Tuning a nanobody against Hit family protein 1 from Penicillium

This site posed a mixed chemical problem. It combined helical surface and loops, with acidic side chains lying close to leucines and prolines. A binder had to cover the nonpolar patches without burying carboxylates that had no partner. The target was Hit family protein 1 from Penicillium (possibly one domain of it), and the binder was a 114-residue nanobody. All structures and binding effects here were predicted by computer, not measured at the bench.

Target sequence: MPLTPGHVLVAPRRHYEMLGDMGVQAGQEMGKWLPIISRVVTKTIFGEDPDRHWNVVQNNGARAAQVVPHVHFHIIPRPQTEGVHKPGFAMFGRGQRSELDDDEGEELSRAMRAELVQEIKRIHREEGIDLSADLVDRGKL

Starting nanobody: QVQLVESGGGLVQAGGSLRLSCAASGSLSNAVRAGWYRQAPGKQRELVAAIILKRFYFYADSVKGRFTLSRDNAKNTVYLQMNSLKPEDTAVYYCNVLIDGDYWGQGTQVTVSS

The two are predicted to dock like this:
């Protein structure tokens, strides 16, 4: 599977093996953060384009491709066209080139954290909800 | 601070070509996103083409196969080669770079006449 920049995982802090094991309060917390992280990730990747597409995927059980026995939500940006030019195709054809290196990961994480701060400010301004105290906990996502 | 200067816009007949240039006043080596957006009158700004993390190239479906994004690292310049232009490509084209924040050029007009 080719590397998609901006692919992130969102998981609850407490252990739940499958989605159905989560109680109502834990589900409400996850439901709060999934839209927020989705907006942050897609804004970082797509910027000022409002036409943003992405997947949110969560698997339950081995037959549904769950590999790690803990609830994980994948947020996967889907750009309109992913272009790897012919030189990039030849590069991939010579071996594994899909993973981000440490510098790429840090650059992207820095950009996403900056965007999260802006999104929390927007939520406070537009929805009247102050999530700044929760930001410290989200730094562990 | 990084300043971005666009050039290469203008008036062209349908089927023609233009090459847009975006020269940056500083290094683009740490840019998370570098590329081009466009905005036609009465429409929202849209991503046309971008390089993410120096190697992931994204294109709007409307321009795939006609536009090619490239860069010259020595000149800190990003290019958009636009071929087979259509009247619907008429817009102001903006260079954008995300580093420690978003930086934008002033925009360059592209007008494609039928």
């Amino acid at each position: 599977m080719p590397l998609t920049p901006g692919h992130v995982l969102v998981a609850p802090r407490r252990h739940y093996e499958m989605l159905g094991d989560m109680g109502v309060q834990a589900g409400q917390e996850m439901g709060k953060w999934l839209p927020i992280i989705s907006r942050v990730v897609t804004k970082t990747i797509f910027g000022e384009d409002p036409d943003r597409h992405w997947n949110v995927v969560q698997n339950n059980g081995a037959r549904a491709a769950q590999v790690v026995p803990h609830v994980h939500f994948h947020i996967i940006p889907r750009p309109q066209t992913e272009g790897v030019h012919k030189p990039g195709f030849a590069m991939f054809g010579r071996g594994q080139r899909s993973e981000l290196d440490d510098d790429e990961g840090e650059e992207l994480s820095r950009a996403m954290r900056a965007e999260l701060v802006q999104e929390i400010k927007r939520i406070h301004r537009e929805e009247g909800i102050d999530l700044s105290a929760d930001l410290v906990d989200r730094g562990k996502l | 601070q990084v300043q971005l200067v666009e050039s290469g816009g203008g008036l062209v007949q349908a089927g023609g070509s233009l090459r847009l240039s975006c020269a940056a006043s500083g290094s683009l080596s740490n840019a998370v996103r570098a590329g081009w957006y466009r905005q036609a009158p009465g429409k929202q700004r849209e991503l046309v083409a971008a390089i993410i993390l120096k190697r992931f190239y994204f294109y709007a479906d409307s321009v795939k196969g006609r536009f090619t994004l490239s860069r010259d690292n020595a000149k800190n310049t990003v290019y958009l080669q636009m071929n087979s232009l259509k009247p619907e490509d008429t817009a102001v084209y903006y260079c954008n770079v995300l580093i420690d924040g978003d930086y934008w050029g002033q925009g360059t007009q592209v007008t494609v006449s039928s």

Numbering runs sequentially along each chain and follows no antibody scheme. Each mutant was made from the baseline, meaning the best design up to that point, and compared with it.

The first mutant was R33Q/Y57N. In the nanobody's CDR1, R33 hydrogen-bonded to the backbone of target T44, while Y57 in CDR2 paired backbones with target G83 and lay against G83 and H85. Predicted affinity fell sharply, and no reliable binding pose emerged. The shorter side chains may have cost both arginine's reach and the ring's packing, but the two effects could not be separated.

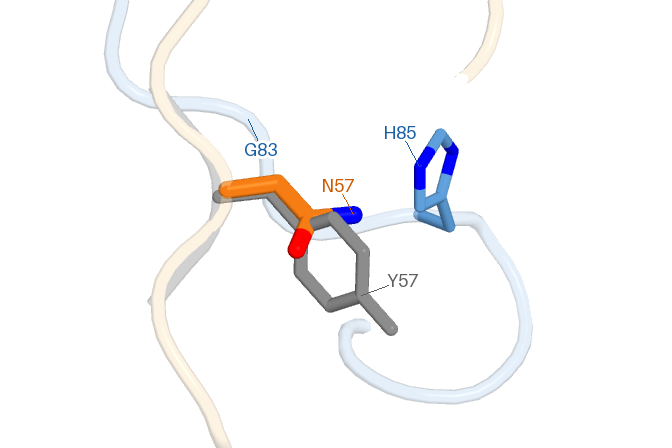
Y57N near target G83 and H85, overlaid on the earlier pose, with the old side chain gray, the new one orange and target residues blue. The close-ups each come from a single predicted structure, whose polar contacts are dashed; some don't hold up in repeat predictions, and the text doesn't count them.

L53R changed a CDR2 leucine that nestled against target L100, E104 and L108. It ranked far lower and could not be docked with confidence. Despite the acids nearby, a charged group was probably a poor match for a spot flanked by leucines.

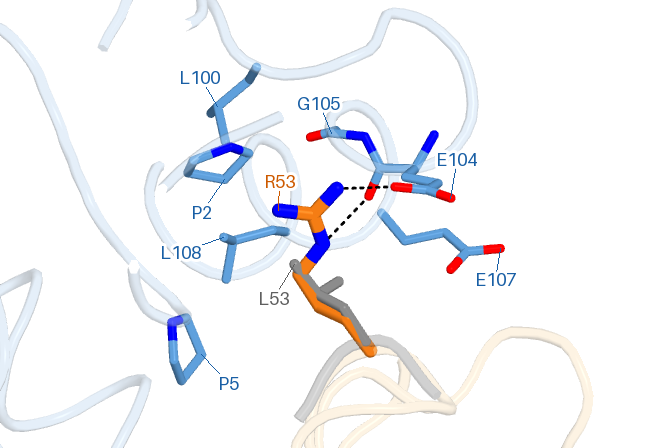
L53R with target L100, E104, L108 and their neighbors.

I52L/I99L altered I52 in CDR2, which touched target P5, and I99 in CDR3, whose backbone hydrogen-bonded to target R110. This pair ranked lower. L52 reached target I45 as well as P5, but L99 had no stable partner, the backbone bond from binder Y57 to target G83 disappeared, and binder D102 came close to the like charge of target E48. Moving the side-chain branch at either position may have nudged the loops.

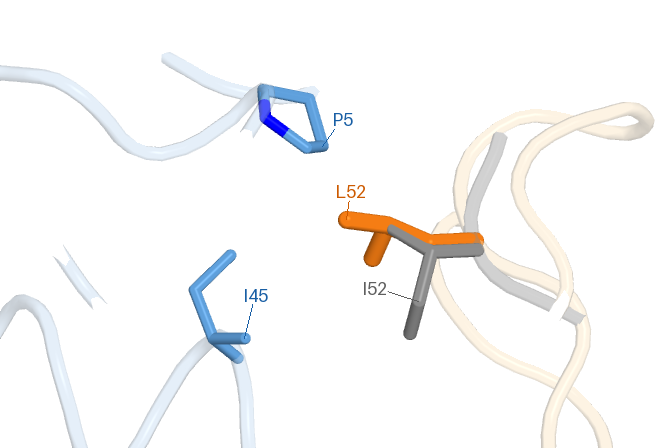
I52L beside target P5 and I45.

R33S/Y57Q again replaced the arginine bonded to target T44 and the tyrosine resting on target G83 and H85. The result was a steep fall in predicted affinity, with no dependable pose. At least one of the original side chains seemed important, though the pairing hid which.

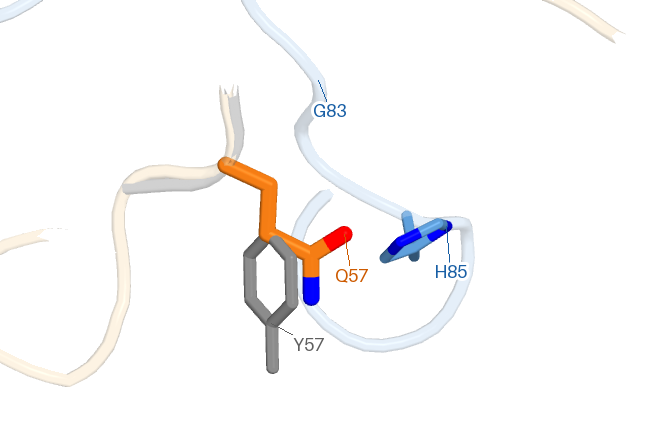
Y57Q overlaid on the earlier pose, near target G83 and H85.

Y59F removed the hydroxyl from a CDR2 tyrosine that shared a backbone hydrogen bond with target T81 and touched H85. Predicted affinity rose, and this became the baseline. F59 kept the backbone bond and packed against target G83 instead, while binder Y57 also let go of H85. A ring with no hydroxyl to desolvate may have settled more easily against this loop.

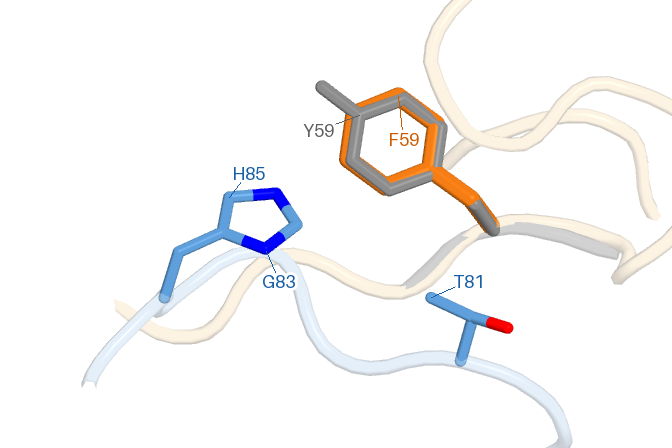
Y59F with target T81, G83 and H85.

L53R was then tried on the new baseline, where the leucine still met target L100, E104 and L108. Once more it ranked far lower and gave no trustworthy pose, so the F59 background had not made arginine acceptable.

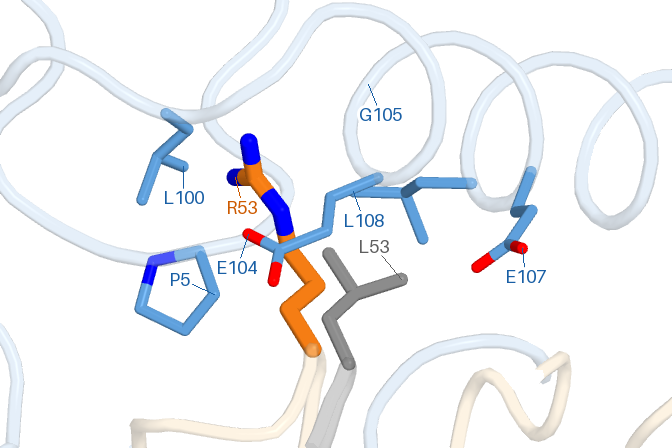
L53R among target P5, L100, E104 and L108.

L53Y offered the same target patch an aromatic ring in place of leucine. Predicted affinity dropped a long way, and the model could not place the nanobody reliably. Since tyrosine is neutral, charge alone could not account for the results at this position. Both replacements were longer and more polar than leucine, which suggested a snug, nonpolar fit.

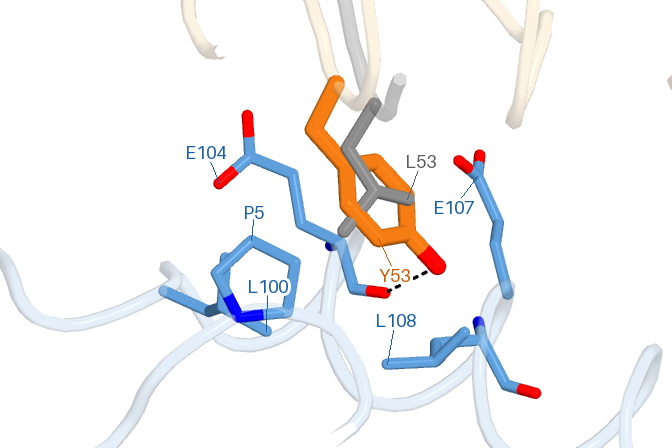
L53Y with target L100, E104, E107 and L108.

R55N replaced a CDR2 arginine that formed a salt bridge with target E104 and a hydrogen bond to the backbone of E99. The mutant ranked higher and was carried forward alongside Y59F. N55 rested against target R94, while the neighboring binder K54 gained a salt bridge to target D101, plus packing and a backbone hydrogen bond with E104. Removing the arginine apparently let the lysine take over this acidic patch, so a salt bridge should be judged together with what its neighbors could do without it.

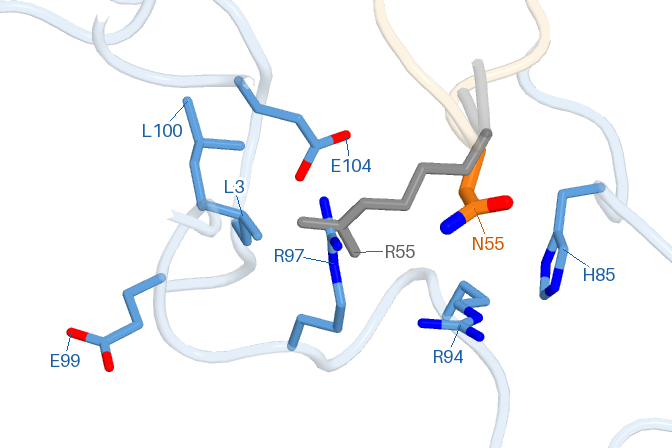
R55N with target R94, E99, E104 and surrounding residues.

Y57R came next. In this baseline the tyrosine packed along target G83, V84 and H85 and hydrogen-bonded to the backbones of G83 and H85. Predicted affinity fell. R57 only grazed target T81 and E82, binder F56 lost target L3 and R97, and binder L47 lost its backbone bond to target D49. In this setting, arginine seemed to give up the ring's contacts without gaining a firm partner.

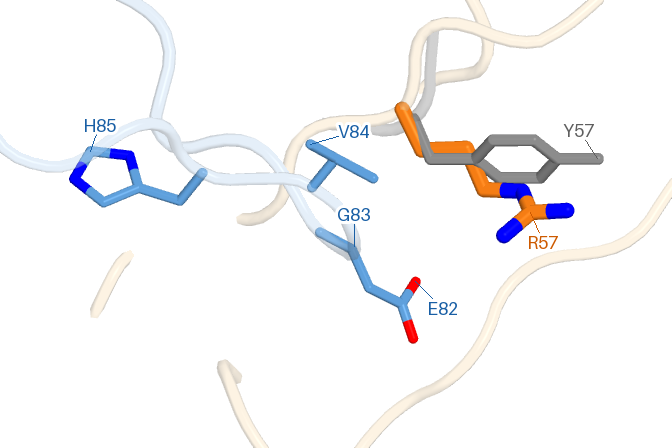
Y57R beside target E82, G83, V84 and H85.

F58S cut back a CDR2 ring that touched target P5, I45, F46, P79 and E82. It ranked below the baseline. Serine retained only P79, binder Y57 lost its backbone bond to target G83, and binder D61 approached the like-charged target D51. A small polar residue probably left this largely hydrophobic hollow underfilled.

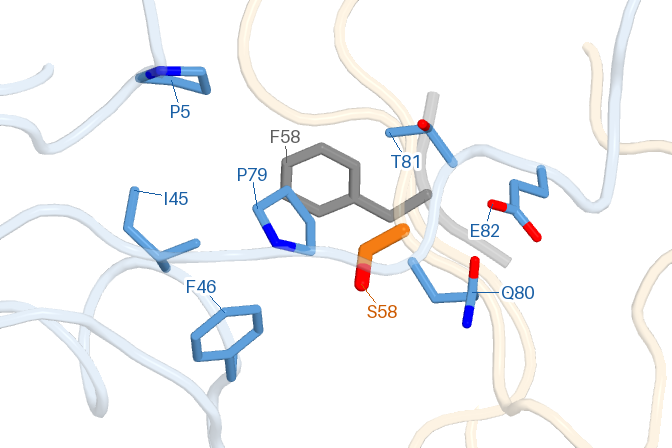
F58S with target P5, I45, F46, P79 and E82.

F59Y restored the hydroxyl to the binder ring, which packed on target T81 and G83 and shared a backbone bond with T81. Predicted affinity went down. Hydrogen bonding to T81 persisted, but the ring's packing was lost, as were contacts from binder F56 to target R97 and from binder F58 to target F46. Phenylalanine had now been preferred to tyrosine in two backgrounds.

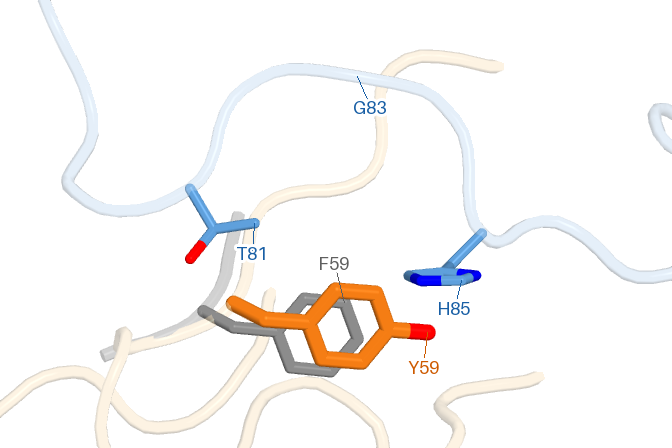
F59Y with target T81, G83 and H85.

L53I/Y57W changed the leucine on target L100, E104 and L108 together with the tyrosine along target G83 to H85. The combination ranked lower. W57 preserved most of the tyrosine's contacts, but I53 no longer reached L100, and binder K54 lost its bonds to target D101 and E104. The branch near isoleucine's backbone may have disturbed that turn, although the tryptophan could equally have contributed.

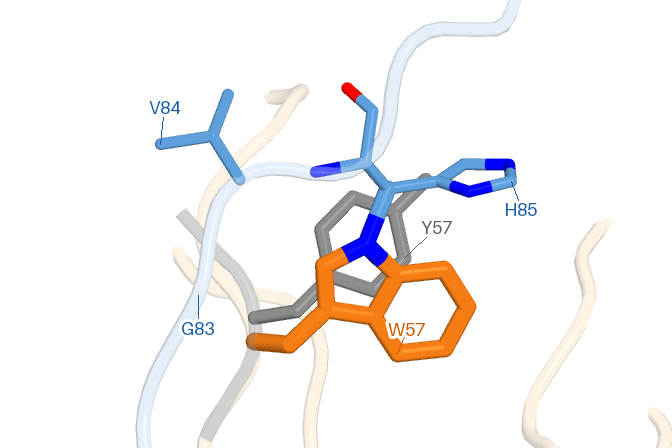
Y57W along target G83, V84 and H85.

D100S replaced a CDR3 aspartate that had no lasting contact with the target. Predicted affinity was essentially unchanged, and the baseline stayed. Serine found no partner either. Binder D102 drifted toward target E48 and binder Y57 left target V84, with little net effect.

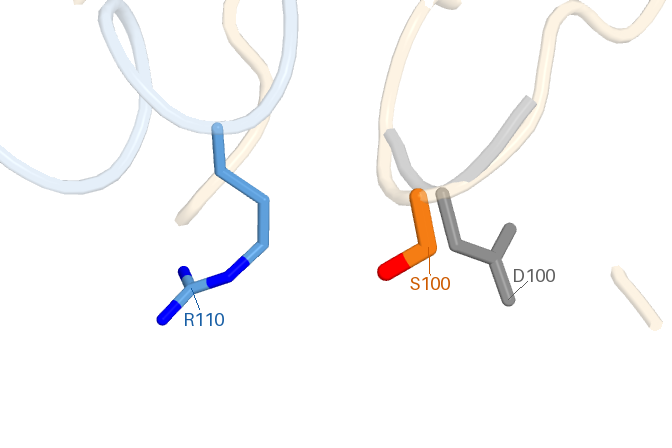
Binder D100S and target R110.

V32P altered the CDR1 valine that sat against helical target residues E107, L108 and A111. This mutant ranked much lower and had no convincing pose. Proline restricts the backbone and lacks an amide hydrogen, so it may have distorted the loop.

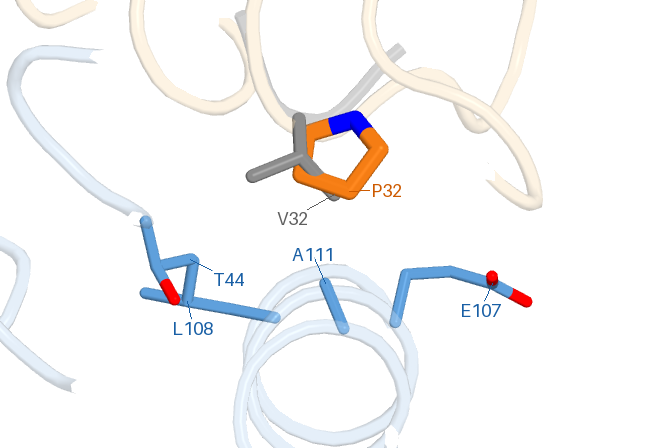
V32P with target T44, E107, L108 and A111.

V32Y put a large ring where that valine met the same helix. Here too predicted affinity fell heavily, leaving the pose uncertain. Tyrosine was probably too bulky. Together with the proline result, this suggested a need for both a compact side chain and an ordinary backbone.

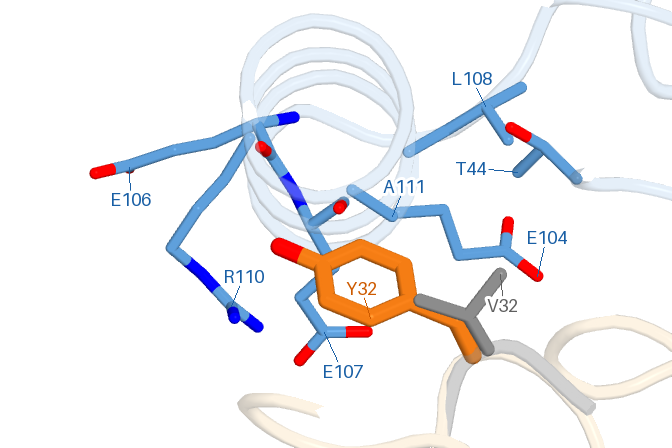
V32Y overlaid on the earlier pose, near target E107, L108 and A111.

F56L exchanged a CDR2 ring lying against target L3, P5, R97 and L100 for an aliphatic side chain. It ranked far below the baseline, with no well-defined complex. Hydrophobicity alone seemed insufficient, and the broad, flat ring may have been needed against the proline and its neighbors.

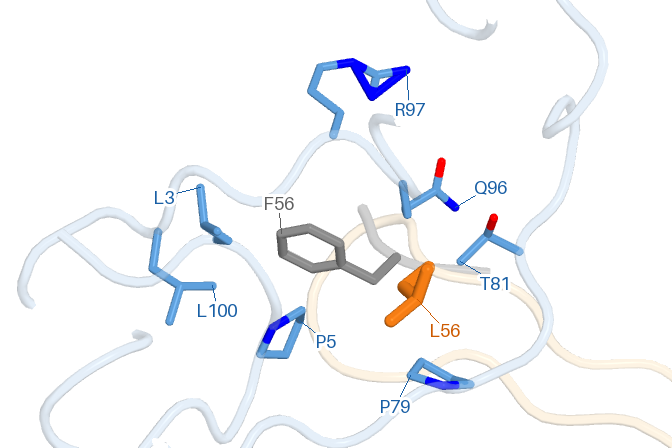
F56L with target L3, P5, R97 and L100.

Y57R/F58I replaced both the tyrosine along target G83 to H85 and the phenylalanine on target P5, I45, F46, P79 and E82. Predicted affinity rose, making this the new baseline. R57 formed a salt bridge with target E82, and I58 packed on F46 and P79. Binder I52 picked up target I45, while binder F56 moved from target R97 and L100 toward P79 and T81. Y57R alone had ranked lower on the same baseline, so its effect depended on its neighbor. Perhaps isoleucine made room for arginine to reach E82 while keeping the hollow nonpolar, but F58I was never tested alone.

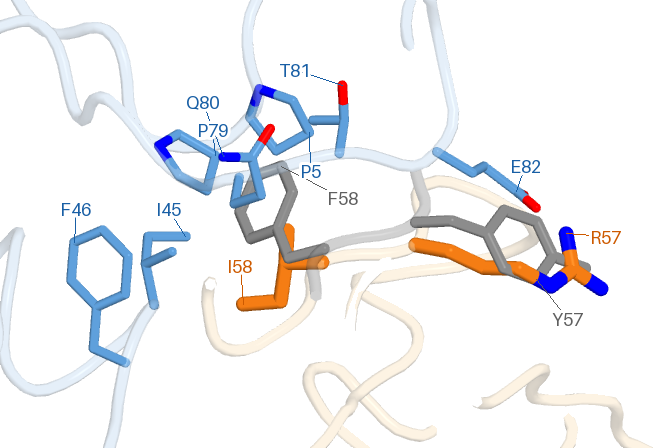
F58I and Y57R with target F46, P79, E82 and nearby residues.

That design, R55N/Y57R/F58I/Y59F relative to the start, was the best overall. It ranked far higher than the starting nanobody, and its interface was predicted with confidence.

Final nanobody: QVQLVESGGGLVQAGGSLRLSCAASGSLSNAVRAGWYRQAPGKQRELVAAIILKNFRIFADSVKGRFTLSRDNAKNTVYLQMNSLKPEDTAVYYCNVLIDGDYWGQGTQVTVSS

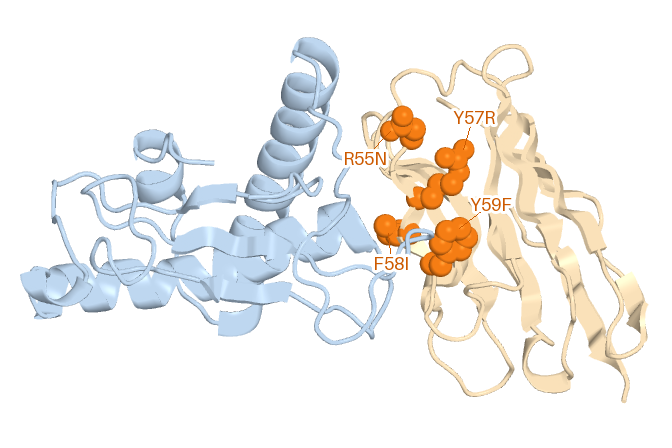
The final complex, with the target pale blue, the nanobody pale orange and the replaced side chains as orange spheres.

The predictions favored a binder that covered this target mainly with a hydrophobic CDR2. That meant leucine at binder position 53 against target L100 and L108, phenylalanine at 56 against target P5, and a sizeable nonpolar residue at 58 against target F46 and P79. Phenylalanine suited position 59 beside target T81, and valine suited position 32 against the target helix. Binder R33 and framework Y37 kept their hydrogen bonds to the backbones of target T44 and F46, though neither was tested alone.

Positive charge was favored where it reached an acid: binder K54 with target D101 once position 55 was asparagine, and binder R57 with target E82 when accompanied by I58. The predictions argued against long, polar side chains at binder position 53, proline or tyrosine at 32, leucine at 56, serine at 58 and a ring hydroxyl at 59.